A binder for this site has to cover exposed hydrophobic and aromatic side chains while accommodating the lysines, glutamates and aspartates scattered among them. The site lies on a YlbF family regulator from a Tissierellia bacterium. All structures here are computed, and each effect on binding is estimated from the modelled interface, not measured.

Target sequence: MSNPYDKARELARSIKESDAYQKFMEQKKLIDEDPETKTMLSDFQKRQYELQLKQMNEEELSEEDSKKLQELFQILSLNNKASDYLAAEYQFGLMMQEISKTLSDIIDE

Starting minibinder, 86 residues: SPEEAKKAYVYELRRILDGITGFLEISIEDAGPGSPELRRLLHEFEEVKRELLEAVRNENPAEAREKVRRLKEIFREIFRVLDRLQ

The predicted pose of the binder on its target:
Amino acid sequence: MSNPYDKARELARSIKESDAYQKFMEQKKLIDEDPETKTMLSDFQKRQYELQLKQMNEEELSEEDSKKLQELFQILSLNNKASDYLAAEYQFGLMMQEISKTLSDIIDE
Amino acid sequence: SPEEAKKAYVYELRRILDGITGFLEISIEDAGPGSPELRRLLHEFEEVKRELLEAVRNENPAEAREKVRRLKEIFREIFRVLDRLQ
């Protein structure tokens, strides 16, 4: 019977072998090789997550905040590298979220 | 049921927060190896994330709002540090 630490290493290997992980790593590498796209994508994601945190506190988004995010998204939507990265990031995130939920369920009976 | 609705809400909140955590991890990794300050800030973000989820499970809105405020502060501090490393 293997111990939890051995199982954790097996899980990490399974994550690294998954299609979602490999696709995300491939897309991250492509973005790293394109600094202009990387900067635009990082600015968009930073602003998106910052606004999500505001909304969690029931803060209203300013008209300027919403308009700026829409403009950045429209520009990014025309960029295939940015779009492919965001899609891969999302799919990898879904997989990691399910794994995290499974592990946290042990604590939250 | 009310309990099922709370579980669904906590699940969705965790999904959003894990997405933000992943973005922070990538941003910190891109800055290069081993800033102890950035690792401490990310660790604190993860700790406050757990506290927020617990506050929501305990139906404590005042504590939940405080934890969200703290997450926003940590998020901004991480980017202040990252900006200094450029």

The binder meets the target mainly through helices 1 and 3. Substitutions are always in the binder, and each mutant is compared with the working design, the best one so far.

## Position 72

What happens with K72Y in helix 3?

Predicted binding is improved. The lysine touches target L53 and forms a salt bridge with E59, whereas tyrosine lies against L53 and K54. The ring may cover their nonpolar atoms better, though contacts also shift elsewhere, with helix 1 losing its packing against target M56. K72Y is carried forward.

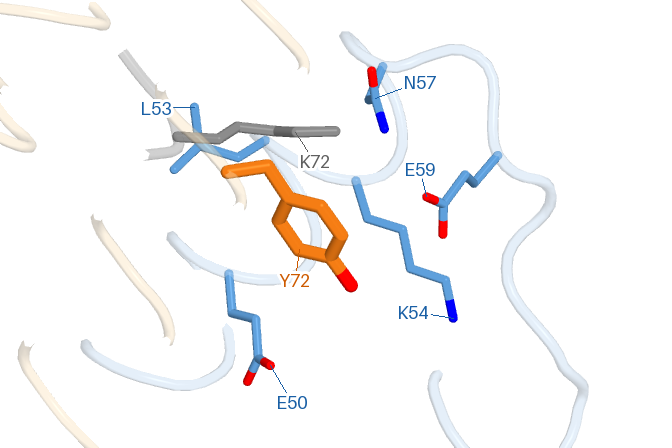
K72Y near target E50, L53, K54, N57 and E59, with the old side chain gray, the new one orange and target residues blue. Here and below, any dashes link polar atoms that lie close in one sampled model; the description keeps to bonds found in a majority of the models.

## Positions 30 and 72

How does D30K in helix 1 fare alongside Y72F?

The mutant ranks far lower and is dropped. No reliable pose emerges. D30K puts a positive charge where aspartate pairs with target K38, and Y72F removes a hydroxyl. Charge repulsion is a plausible cause, but neither substitution is tested alone.

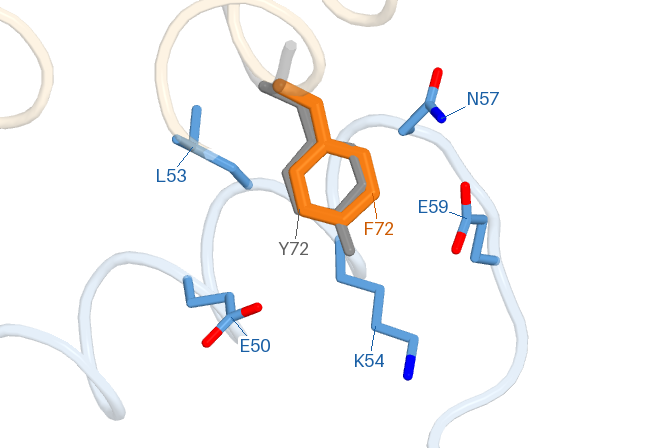
Y72F beside target L53, K54 and E59.

## Position 11

Does Y11Q in helix 1 help or hurt?

It outperforms the working design in silico and is kept. Tyrosine touches target Q97 and K101 and hydrogen-bonds to the Q97 backbone. Glutamine retains K101 and bonds to S104 instead, suggesting that a flexible amide suits this polar stretch.

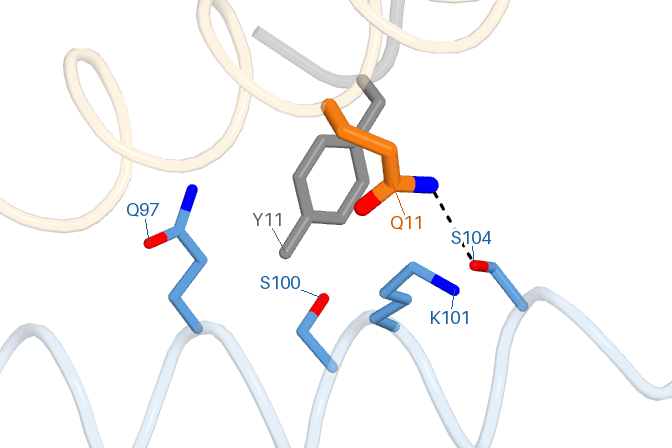
Y11Q among target Q97, S100, K101 and S104.

## Position 17

What does L17Q do in the same helix?

This mutant is predicted to bind far more weakly, so leucine stays. L17 only grazes target M56, too little to explain why the mutant cannot be placed with confidence. The leucine may support the binder's own fold.

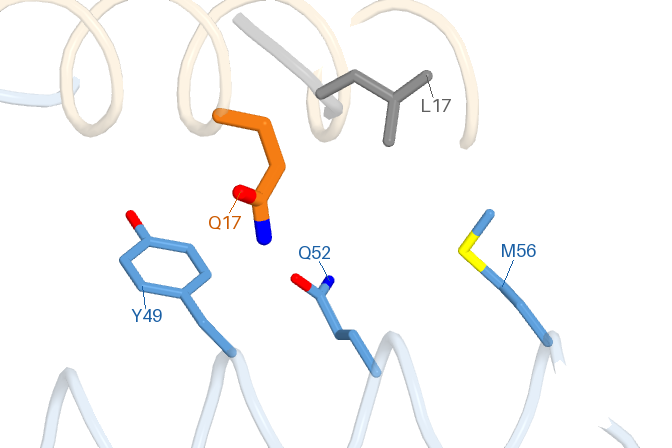
L17Q overlaid on the earlier pose, near target Y49, Q52 and M56.

## Positions 14 and 15

How do R14E and R15Q perform together in helix 1?

They underperform in silico and are discarded. R14 hardly reaches target S100, while E14 hydrogen-bonds to S104. Q15 keeps arginine's packing against target Q97 and adds a hydrogen bond. These gains leave the decline unexplained, although the binder also loses considerable positive charge.

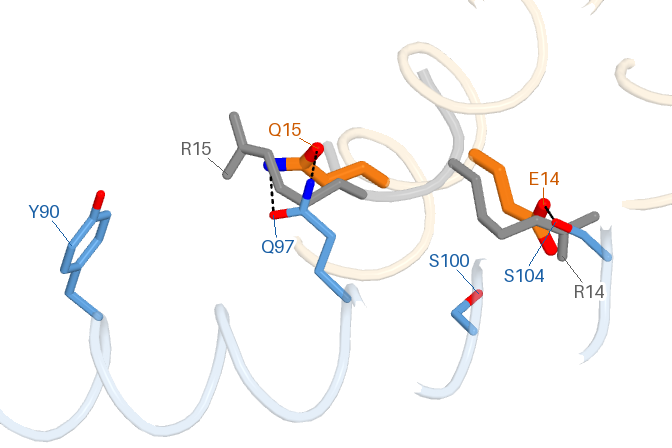
R14E and R15Q with target Y90, Q97, S100 and S104.

## Position 72 again

Where does Y72Q rank?

It ranks higher and becomes the working design. Glutamine keeps target L53 but releases K54, while binder I16 regains target Q52 and M56, and binder L17 regains M56. The benefit may come from helix 1 settling back against the target.

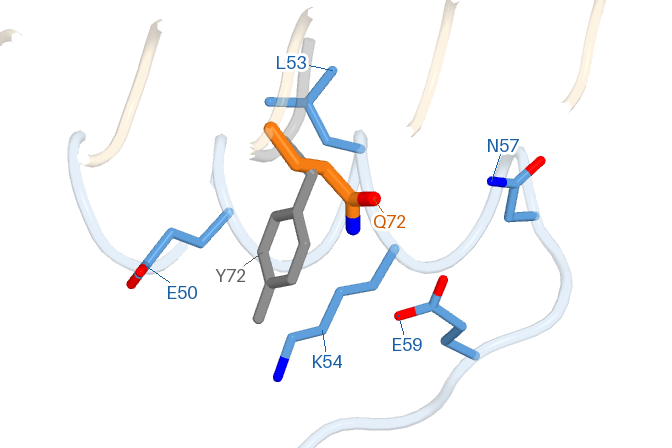
Y72Q beside target L53, K54, N57 and E59.

## Positions 65, 72 and 75

What follows from R65Y, Q72M and F75T, all in helix 3?

Predicted binding is greatly reduced, and none is kept. The mutant has no trustworthy pose. In the working design, R65 contacts target N57, Q72 touches target L53, and F75 spans target K46, Y49, E50 and L53. Shrinking that ring to threonine is a likely cost, but the other substitutions may contribute.

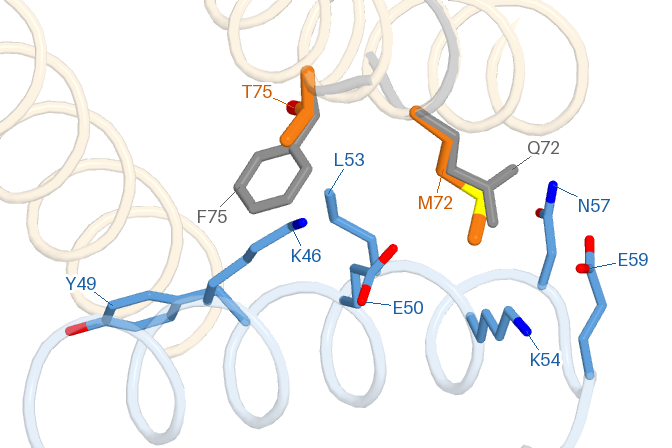
Q72M and F75T overlaid on the earlier pose, near target K46, Y49, E50, L53 and N57.

## Positions 15 and 79

How does R15F fare with F79M in helix 3?

The mutant is predicted to bind more tightly, and both substitutions are kept. Arginine packs only against target Q97, whereas phenylalanine also covers Y90, G93 and L94. Methionine preserves the contact of F79 with target K46. Burying the nonpolar patch probably outweighs a lost hydrogen bond from binder D18 to target S100, though this pair does not separate the two effects.

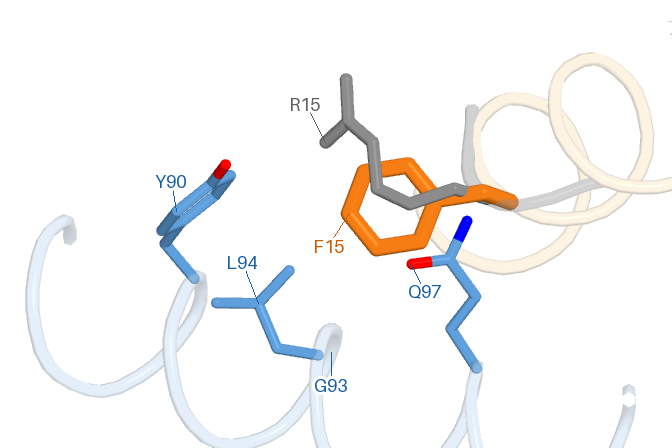
R15F with target Y90, G93, L94 and Q97.

## Position 75

What is the effect of F75H?

It underperforms badly in silico, so phenylalanine remains. No dependable complex is predicted. Histidine is aromatic but smaller and more polar, and presumably a poor partner for target Y49, L53 and the carbon stems of K46 and E50.

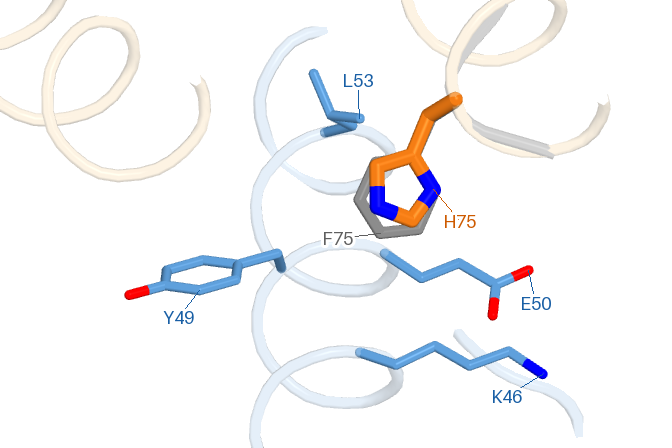
F75H overlaid on the earlier pose, among target K46, Y49, E50 and L53.

## Position 71

Does L71I in helix 3 make a difference?

The mutant ranks lower and is set aside. Both isomers touch target L53, but binder R65 loses its packing and backbone hydrogen bond with target N57. Isoleucine branches closer to the backbone and may nudge the helix out of place.

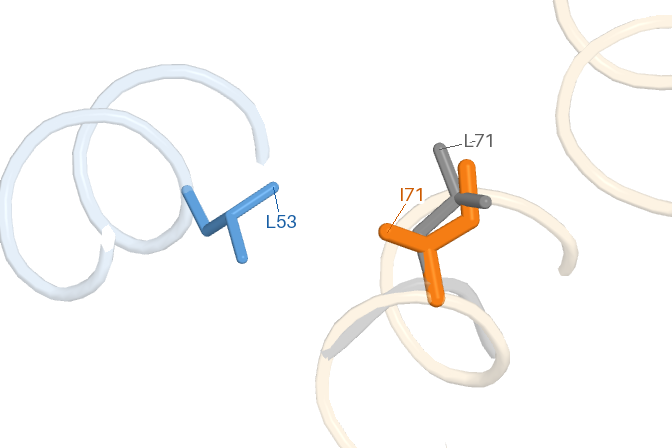
L71I next to target L53.

## Positions 15, 19 and 72

What comes of combining F15L and G19F in helix 1 with Q72M?

Predicted binding is reduced, and the working design stands. F19 reaches target Y49, Y90 and G93, where glycine only brushes Y49, and M72 adds target K54, N57 and E59. However, L15 keeps only target Q97, and binder R65 loses target N57. The new packing apparently fails to repay these losses.

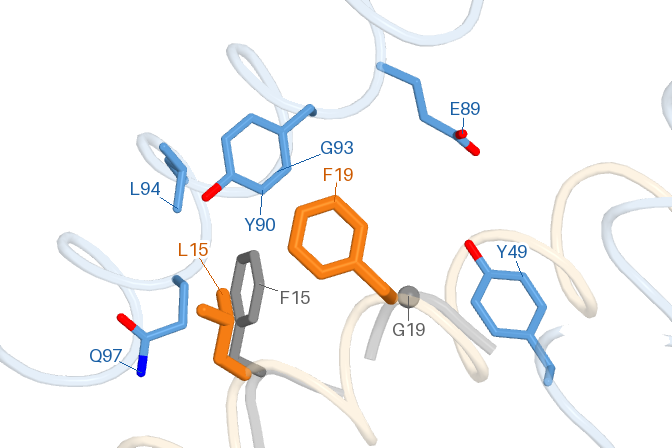
F15L and G19F with target Y49, Y90, G93, L94 and Q97.

## Positions 7, 20 and 79

How do K7E and I20A in helix 1 perform with M79Y?

They rank far lower and are not retained. Isoleucine touches target Y49 and L53, but alanine reaches only Y49. Position 7 stays marginal, position 79 still meets target K46, and binder R65 loses its hydrogen bond to target N57. A hydrophobic gap at position 20 is a reasonable suspect, though it is not isolated.

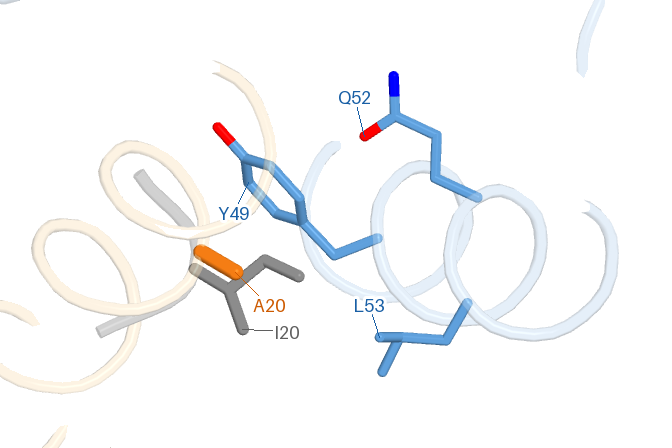
I20A near target Y49, Q52 and L53.

## Positions 3, 14 and 19

What happens when helix 1 takes E3R, R14M and G19R?

Predicted binding is improved, and all three are carried forward. E3 has no steady partner, whereas R3 hydrogen-bonds to the backbone of target E109. M14 rests on target S104, which arginine only skims. R19 lies against target Y49 and forms a salt bridge with E89, beyond glycine's reach. Binder R57 and Q72 also gain contacts with target I107 and E59, respectively. Any of these additions could contribute.

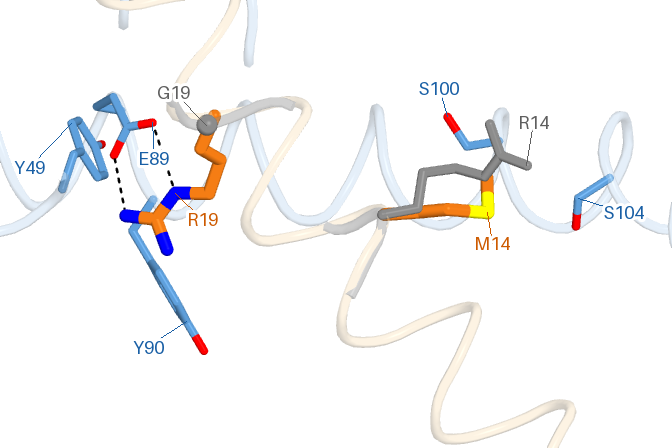
R14M and G19R with target Y49, E89, Y90, S100 and S104.

## Position 15

How does F15M fare on its own?

It is predicted to bind more weakly, so F15 stays. Methionine holds target Q97 but loses Y90, G93 and L94, as leucine does. Hydrophobicity alone seems insufficient, and the patch appears to favor a broad, flat ring.

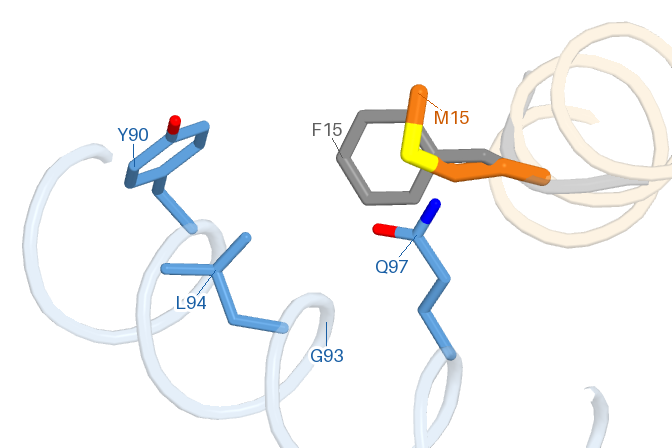
F15M with target Y90, G93, L94 and Q97.

## Positions 3, 15 and 75

What if R3K and F75Y accompany F15M?

This mutant underperforms in silico and is dropped. K3 keeps the hydrogen bond to target E109, and Y75 retains target Y49, E50 and L53 while bonding to the K46 backbone. Despite new polar contacts elsewhere, M15 again reaches only target Q97, and binder R19 loses target E89. F15M could account for the decline, leaving the other two unresolved.

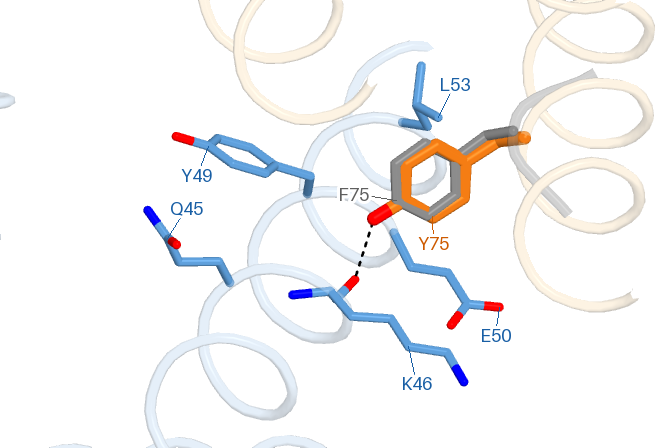
F75Y among target Q45, K46, Y49, E50 and L53.

## Positions 13, 19 and 57

Where do L13G and R19K in helix 1 rank with R57I in helix 2?

They rank far lower, and none is adopted. G13 nearly loses target M56, K19 keeps target Y49 but not E89, and I57 gives up target I107 and the salt bridge with D108. Binder M14 and F15 also shed contacts. Glycine may loosen the helix as well, so several causes are possible.

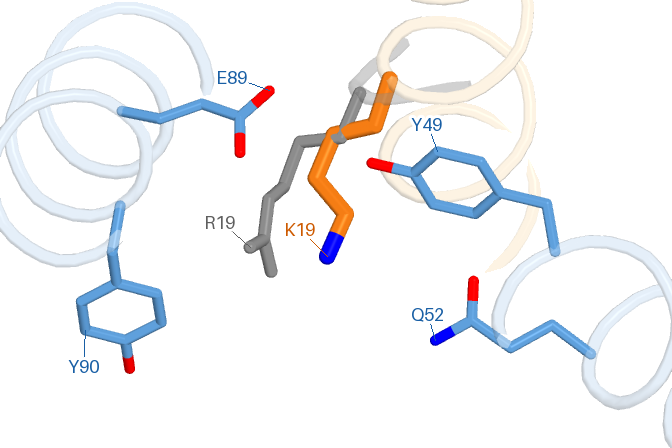
R19K near target Y49, Q52, E89 and Y90.

## What this target wants

The best design carries E3R, Y11Q, R14M, R15F, G19R, K72Q and F79M. It ranks far higher than the start, and its interface is predicted with confidence.

Final sequence: SPREAKKAYVQELMFILDRITGFLEISIEDAGPGSPELRRLLHEFEEVKRELLEAVRNENPAEAREKVRRLQEIFREIMRVLDRLQ

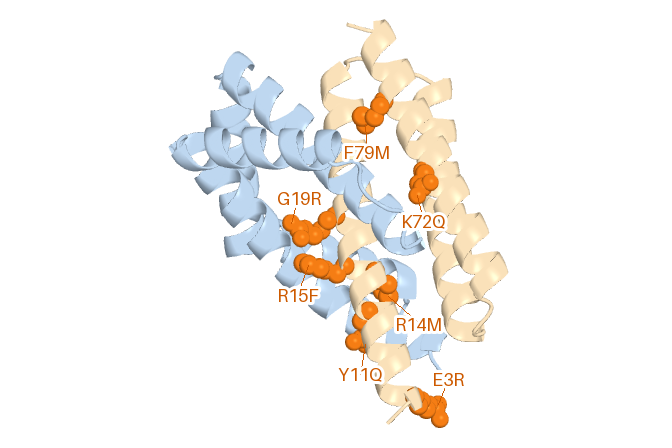
The final complex, with the target pale blue, the binder pale orange and side chains that differ from the start as orange spheres.

The predictions favor a hydrophobic center, with binder I20 and F75 against target Y49 and L53, and binder L13, I16 and L17 around target M56. Binder F23 also covers target Y49 but is never varied. At position 15, phenylalanine covers target Y90, G93 and L94 better than the alternatives tried.

Around this center, the models favor glutamine at binder positions 11 and 72, along with complementary charges: binder R19 with target E89, binder R57 with target D108, and binder D30 with target K28 and K38. Support for these charges comes only from combined substitutions.

The predictions argue against glutamine at 17, histidine at 75, isoleucine at 71 and methionine at 15. Less directly, they also disfavor shrinking L13, I20 or F75 and disrupting the surrounding salt bridges.